# Fitting a nanobody to bacterial thioredoxin

A tryptophan in a loop marks this site on bacterial thioredoxin. It belongs to a hydrophobic patch with several phenylalanines and a helical valine, bordered by glutamates.

Target sequence: MEHLTLDTFKTKVFDFENSKEWKFEGDKPCIIDFYADWCGPCKMVAPILEELSKEYDGKVDIYKIDTEKEQELAGVFGIRSIPSILFVPMNAQPQMAAGALPKNAFEQAIKEVLSVEK

Starting nanobody (VHH): QVQLQESGGGVVGPGGSLRLACAFSGRLRRITELAWFRQTPGEERDFVAAIKVFVVETSYGDFVEGRFTITRDNAKNTVNLQMNFLKPEDTADYYCAAIRPSPSGKYEYYWGQGTQVTVSS

A model of the two together, with the target as the first chain:
């Protein structure tokens, strides 16, 4: 799974430096995992996202953001706890879920928030 | 810089309703959150409600207890606070805030001048 930095986030997701309103730059819905290496529950989410990345290949992009390295990105989204999972649809504002999710919760969000069927 | 102006304060009886508005102008880039706070004389400002700019998320202080609703109107560049079932303890100066994250991970707050809400018993 690809890690986003400040620069790649602005190119692939949203250029918050040049827009005051949400404007998604990507061509597919995506999921963004805000994590840190010290976060135990984040490690539980990682294998679930790896499975989903394979199952939704070509339909949903899955990215990771290391909150220790990308503190400004965490601040832009008001991350107060990790893991936090951002669900980015094509034509609406993204939605955030706090805490570790089971696989079926991810699948529900992919269907309902991202409007993607398997 | 960001400029903020509150309006809609006034006097109301217990159980009544008021709608506060906050108009924003100036440098709005990198504003990621808009909020309402309140303050009584001699006390620190208390968090009332916030709405995030880039994600679908609102939050409320515990004392709100479902009585207040924060919304944005992008066409008017306003953030609004609908206050229902007002109690005397809601009497305070209400301040609008805009929040900009800094590269260091800290937050910069920009404040309006306040609008007084008085709930008479």
């Amino acid at each position: 799974m690809e890690h986003l930095t400040l620069d790649t986030f602005k190119t692939k997701v949203f250029d918050f430096e040049n827009s005051k309103e949400w404007k998604f730059e990507g061509d597919k819905p995506c999921i963004i995992d805000f994590y840190a290496d010290w976060c135990g529950p984040c490690k539980m989410v990682a294998p679930i996202l790896e499975e989903l990345s394979k199952e939704y290949d070509g339909k949903v992009d899955i990215y990771k953001i290391d909150t220790e390295k990308e503190q400004e990105l965490a601040g832009v989204f008001g991350i107060r706890s990790i893991p936090s999972i951002l669900f980015v649809p094509m034509n609406a504002q993204p939605q955030m879920a706090a805490g570790a999710l089971p696989k079926n919760a991810f699948e529900q969000a992919i269907k309902e928030v991202l409007s993607v069927e398997k | 810089q960001v400029q903020l102006q509150e309006s809609g304060g006034g006097v109301v009886g217990p159980g009544g309703s008021l709608r506060l508005a906050c108009a924003f102008s100036g440098r709005l880039r990198r504003i990621t959150e808009l909020a309402w706070f309140r303050q009584t004389p001699g006390e620190e400002r208390d968090f009332v409600a916030a709405i995030k700019v880039f994600v679908v998320e609102t939050s409320y202080g515990d004392f709100v207890e479902g009585r207040f609703t924060i919304t944005r109107d992008n066409a008017k560049n306003t953030v609004n606070l609908q206050m229902n079932f007002l109690k005397p303890e809601d009497t305070a100066d209400y301040y609008c805030a805009a929040i900009r994250p800094s590269p260091s991970g800290k937050y910069e707050y920009y404040w309006g001048q306040g609008t007084q809400v008085t709930v008479s018993s």

Numbering runs sequentially along each chain rather than by an antibody scheme. Every structure is computed, and every outcome comes from comparing predicted interfaces, not from measurement. Each variant makes substitutions in the running best binder, initially the starting nanobody.

## 1. K52V

K52V is predicted to bind worse. Lys52, in the binder's CDR2, hydrogen-bonds to the backbone of target Phe77 and Gly78. A valine side chain cannot donate such bonds, which may explain the loss, although the variant yields no reliable bound structure.

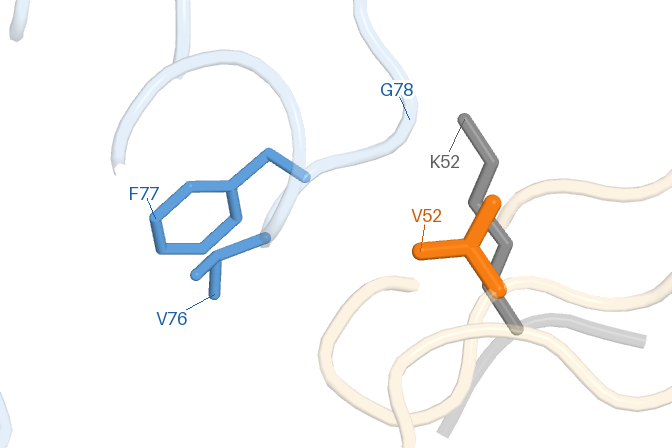
K52V beside target Val76, Phe77 and Gly78, with the old side chain gray, the new one orange and target residues blue. Dashes in these pictures mark polar contacts in a single prediction; the text goes by what most predictions agree on, which may be fewer bonds.

## 2. F54V/S104L/Y107T

F54V/S104L/Y107T gives a large predicted loss. Phe54 of CDR2 lies against target Phe14, Phe16, Glu21 and Val76; in CDR3, Ser104 grazes target Gln71 and Tyr107 rests on target Gly75. Removing both rings plausibly costs packing surface, but the variant cannot be placed with confidence.

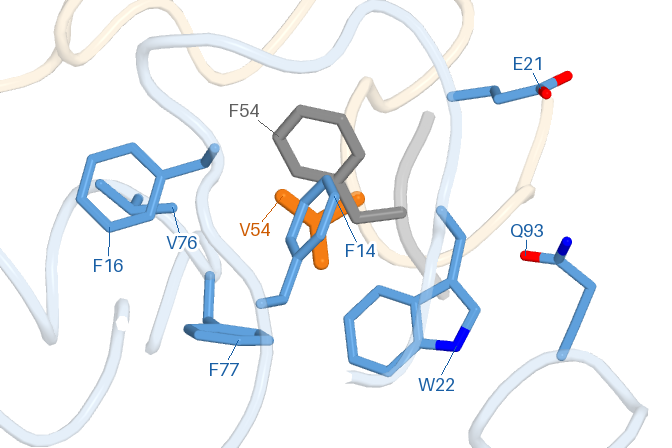
F54V among target Phe14, Phe16, Trp22 and Val76.

## 3. P101V

P101V is predicted to bind far better and becomes the running best. In CDR3, Val101 sits against target Gly75 and Val76, just as proline did, so the contacts do not explain the gain. Release from proline's backbone constraint may help the loop fit this helix.

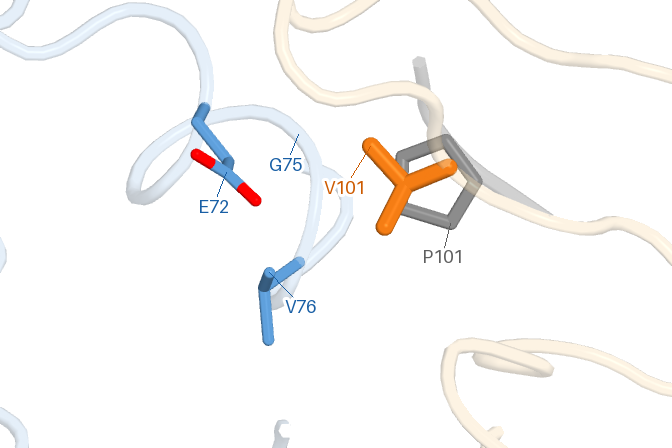
P101V near target Glu72, Gly75 and Val76.

## 4. R29N/P103L/G105S

R29N/P103L/G105S brings a large predicted loss. All three binder positions were peripheral. Asn29 now hydrogen-bonds to target Glu17 and Ser105 to the backbone of target Glu72, while Leu103 stays marginal. However, binder Lys52 loses its bond to target Phe77, and Tyr107 its packing against target Gly75. New hydrogen bonds need not improve an interface.

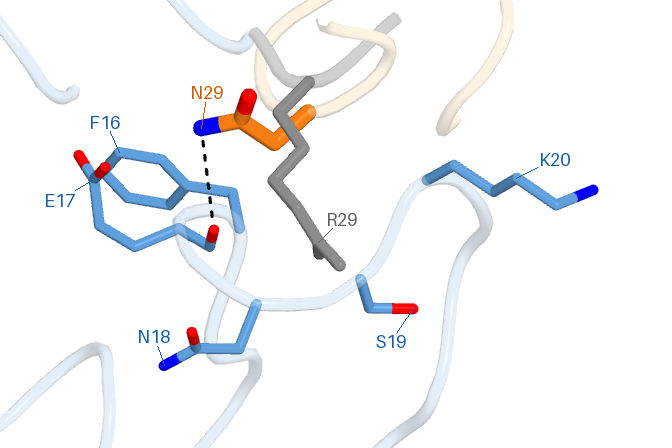
R29N alongside the target loop from Phe16 to Lys20.

## 5. R29N/R30N/F54I

R29N/R30N/F54I is predicted to bind much worse. In CDR1, Arg30 formed salt bridges with target Glu17 and Glu72; neutral Asn30 instead hydrogen-bonds to Glu72 and touches target Phe16, while Asn29 leans on Glu17. Binder Ile54 gives up target Phe16, Glu21 and Val76 and reaches Phe77. Either the missing charge or the missing ring could be responsible.

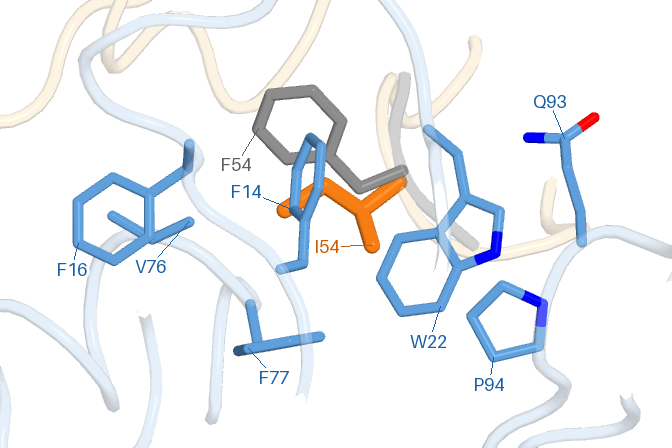
F54I with target Phe14, Trp22, Phe77 and Gln93.

## 6. T32V/F54L/G105R

A large predicted loss follows T32V/F54L/G105R. Val32 of CDR1 keeps threonine's contact with target Val76, and binder Arg105 adds hydrogen bonds to target Gln71 and Ile79. Binder Leu54 changes partners as isoleucine did, suggesting that branched side chains fit the patch differently from a ring, though no substitution is isolated.

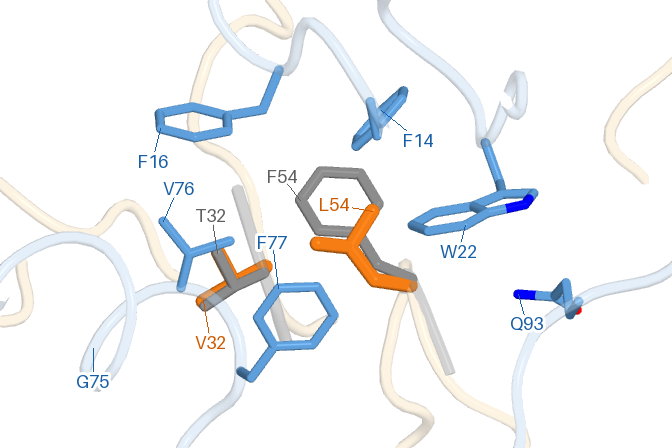
F54L and T32V amid target Phe14, Trp22, Val76 and Phe77.

## 7. L28Q/T32N/S104G

With L28Q/T32N/S104G, predicted binding is far worse. Leu28 of CDR1 lay against target Lys20, whereas glutamine finds no lasting partner. Binder Asn32 trades packing against target Val76 for a bond to its backbone, Val101 also loses Val76, and Gly104 remains peripheral. Reduced nonpolar contact is a plausible cause.

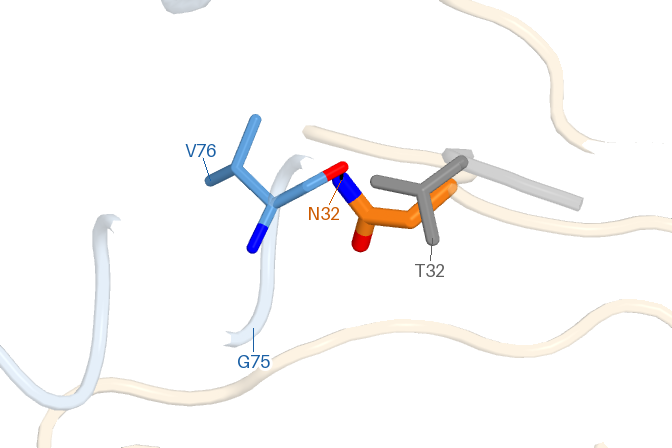
T32N next to target Gly75 and Val76.

## 8. R30D/E33S/Y107F

R30D/E33S/Y107F produces a large predicted loss, with no dependable bound model. Binder Asp30 would put negative charge near target Glu17 and Glu72, probably turning attraction into repulsion. Binder Tyr107 also hydrogen-bonded to the backbone of target Gly75, and phenylalanine lacks its hydroxyl. Binder Glu33 only brushed target Arg80.

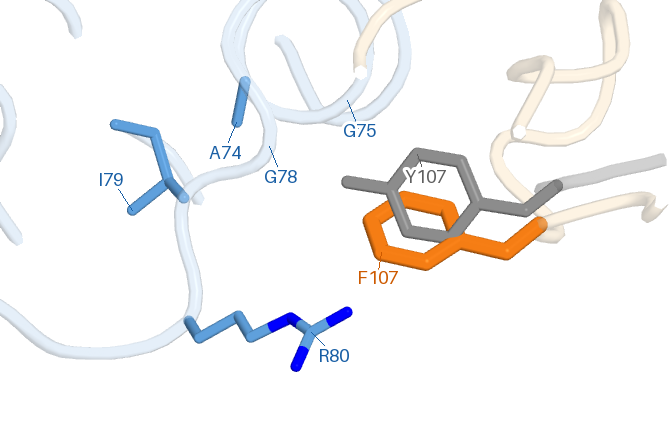
Y107F by target Ala74, Gly75 and Arg80.

## 9. T32D/V56I/G105A

T32D/V56I/G105A is predicted to bind far worse, and its placement is uncertain. Val56 of CDR2 contacted target Gln93 and Gln95 and paired backbones with Pro94. Isoleucine might crowd that pairing, or binder Asp32 might bury a charge against target Val76. Binder Gly105 had made little contact.

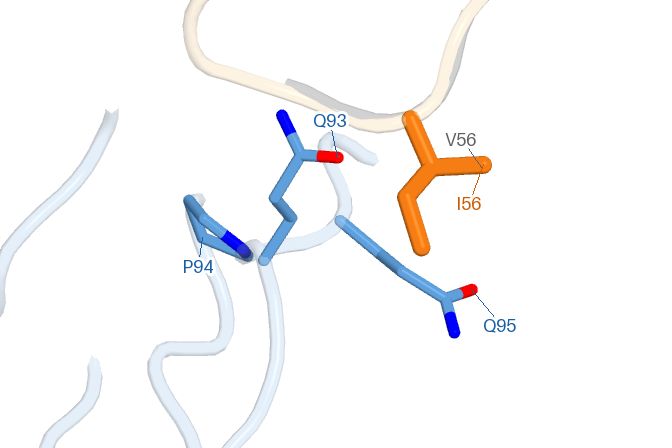
V56I against target Gln93, Pro94 and Gln95.

## 10. F54E/P103K/Y107Q

For F54E/P103K/Y107Q the predicted loss is large, and no trustworthy complex emerges. Binder Glu54 would bring a charge to where phenylalanine met target Phe14, Phe16, Glu21 and Trp22, probably a poor match. The variant also removes the Tyr107 ring from target Gly75 and alters peripheral Pro103.

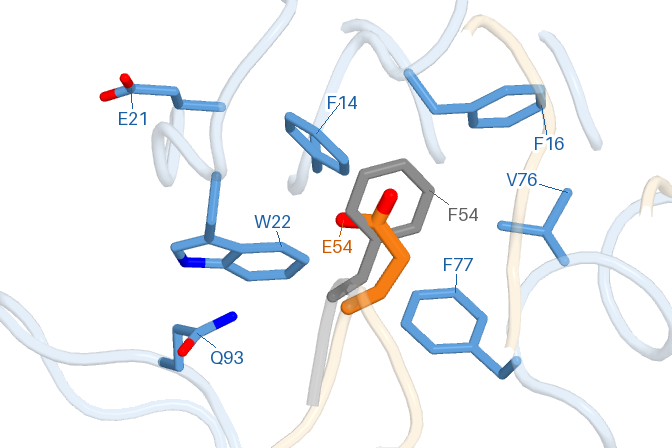
F54E among target Phe14, Phe16, Glu21 and Trp22.

## 11. E33R/V101I/S104R

E33R/V101I/S104R leaves predicted binding about unchanged and is not kept. Binder Ile101 holds target Gly75 but not Val76, Arg104 has no stable partner, and Arg33 approaches the like charge of target Arg80. New packing by binder Arg30 and Val55 may offset any cost.

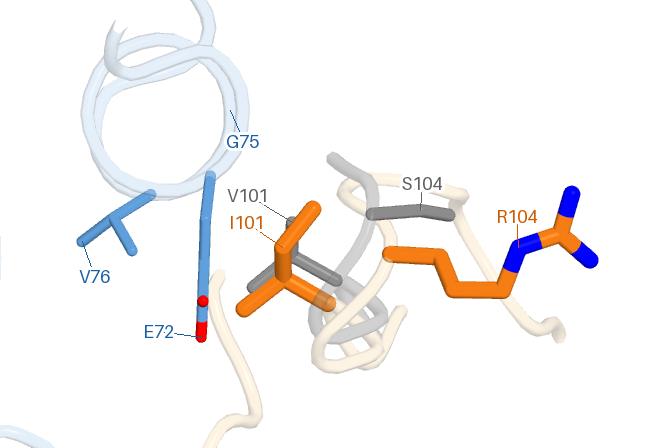
V101I and S104R with target Glu72, Gly75 and Val76.

## 12. F54N

F54N is predicted to bind worse. Binder Asn54 touches target Phe14 and Phe77 and bonds to the Val76 backbone, but loses Phe16, Glu21 and Trp22. Binder Lys52 and Tyr107 lose hydrogen bonds too. This isolated substitution suggests that a small amide cannot replace the ring's broad surface.

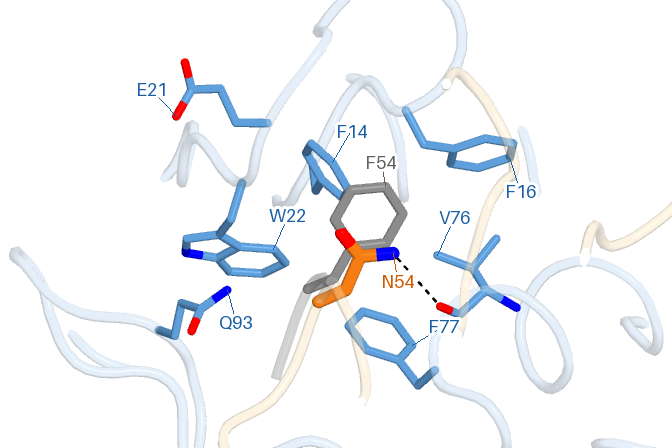
F54N facing target Phe14, Phe16, Val76 and Phe77.

## 13. R30N/F54Y/E57Q

R30N/F54Y/E57Q results in a large predicted loss. Binder Tyr54 lies against target Phe14, Val76 and Phe77, and position 57 has no persistent contact before or after. Binder Asn30 again forfeits the salt bridges to target Glu17 and Glu72, making it the likeliest cause.

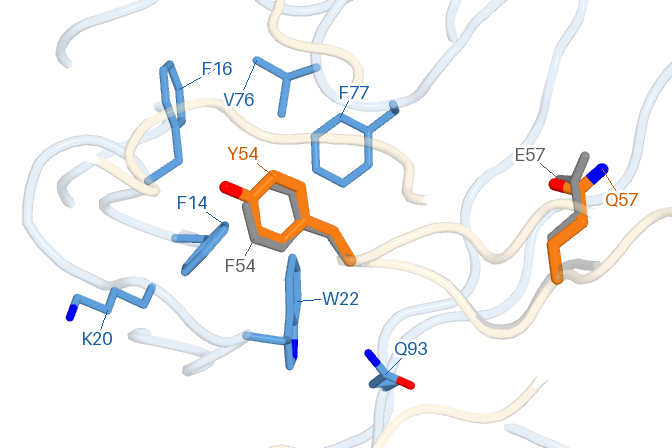
F54Y and E57Q with target Phe14, Val76 and Phe77.

## 14. R29L/F54Y/S104G

R29L/F54Y/S104G gives a predicted gain and joins P101V in the running best. Where binder Arg29 skimmed the target loop, leucine lies along Glu17, Asn18, Ser19 and Lys20. Binder Tyr54 keeps target Phe14, Phe16 and Val76, though not Glu21 or Trp22, and Gly104 stays marginal. Leucine's wider contact may help, but the effects cannot be separated.

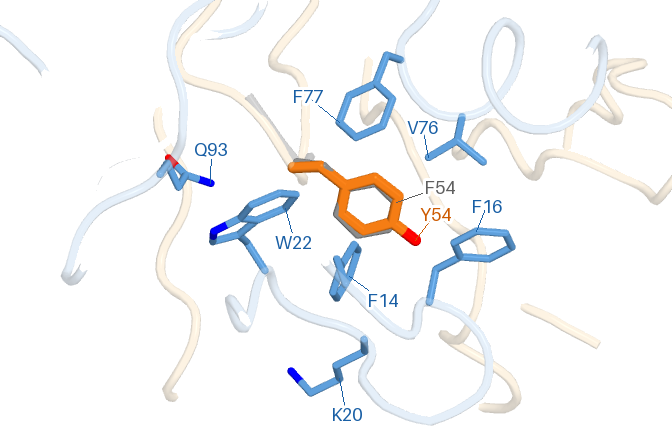
F54Y beside target Phe14, Phe16 and Val76.

## 15. T32V/K52H/E108K

T32V/K52H/E108K is predicted to bind better, and all three are carried forward. Binder Lys52 bonded to the backbone of target Phe77; histidine rests against Phe77 and bonds to the Val76 backbone. Unlike valine at this position, it preserves a side-chain donor, perhaps why it is accepted. Binder Val32 still contacts target Val76, Lys108 has no regular partner, and Tyr54 gains target Trp22 and a backbone bond to Gln93. No single substitution can take the credit.

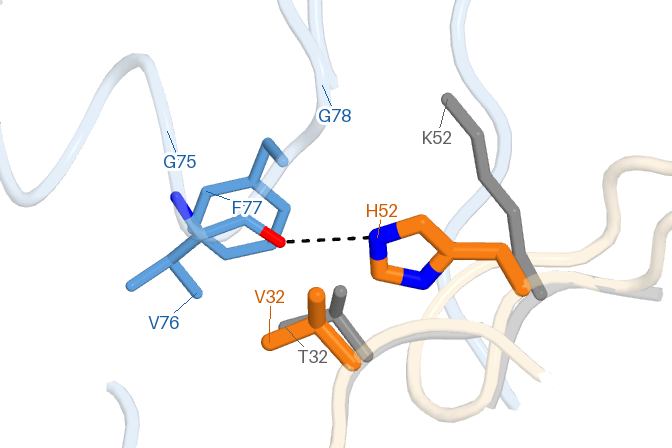
K52H and T32V along target Gly75, Val76, Phe77 and Gly78.

## 16. R30Y

R30Y causes a large predicted loss. Binder Tyr30 lies against target Phe16 and Glu17 but cannot form arginine's salt bridges with Glu17 and Glu72. As a lone substitution, it is the clearest evidence that positive charge probably matters here.

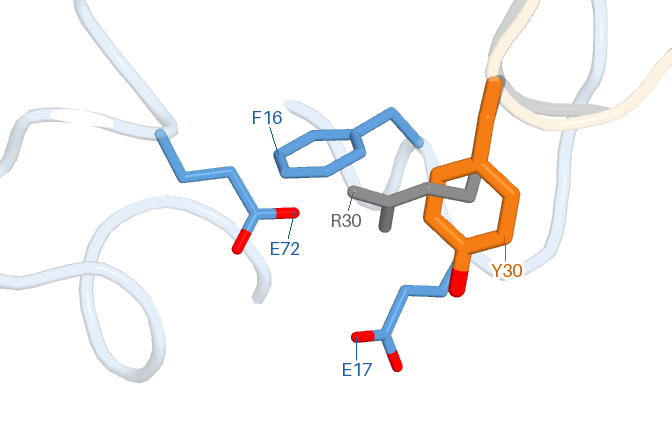
R30Y near target Phe16, Glu17 and Glu72.

## What this target wants

The overall best carries R29L/T32V/K52H/F54Y/P101V/S104G/E108K and is predicted to bind far better than the start, with a confidently modelled interface.

Final sequence: QVQLQESGGGVVGPGGSLRLACAFSGRLLRIVELAWFRQTPGEERDFVAAIHVYVVETSYGDFVEGRFTITRDNAKNTVNLQMNFLKPEDTADYYCAAIRVSPGGKYKYYWGQGTQVTVSS

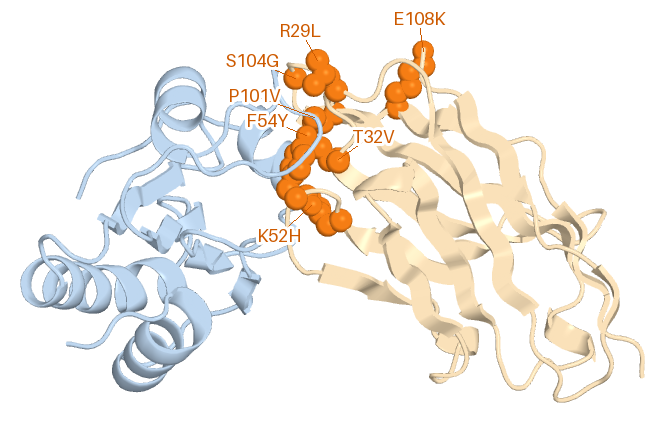
The final complex, with the target pale blue, the binder pale orange and side chains that differ from the start as orange spheres.

The predictions favor arginine at binder position 30, pairing with target Glu17 and Glu72, and phenylalanine or tyrosine at 54, against the aromatic patch. Position 52 appears to need a donor for the target backbone, and valine is strongly preferred over proline at 101.

The favored design supports these with nonpolar side chains: binder Leu28 and Leu29 on the loop around target Lys20, Val32 on target Val76, and Val55 and Val56 along target Gln93 to Gln95. Binder Tyr107 holds target Gly75. None of these supporting positions is varied alone, so their roles are less certain.

The predictions argue against removing the charge at 30, the donor at 52 or the ring at 54, even in exchange for new contacts.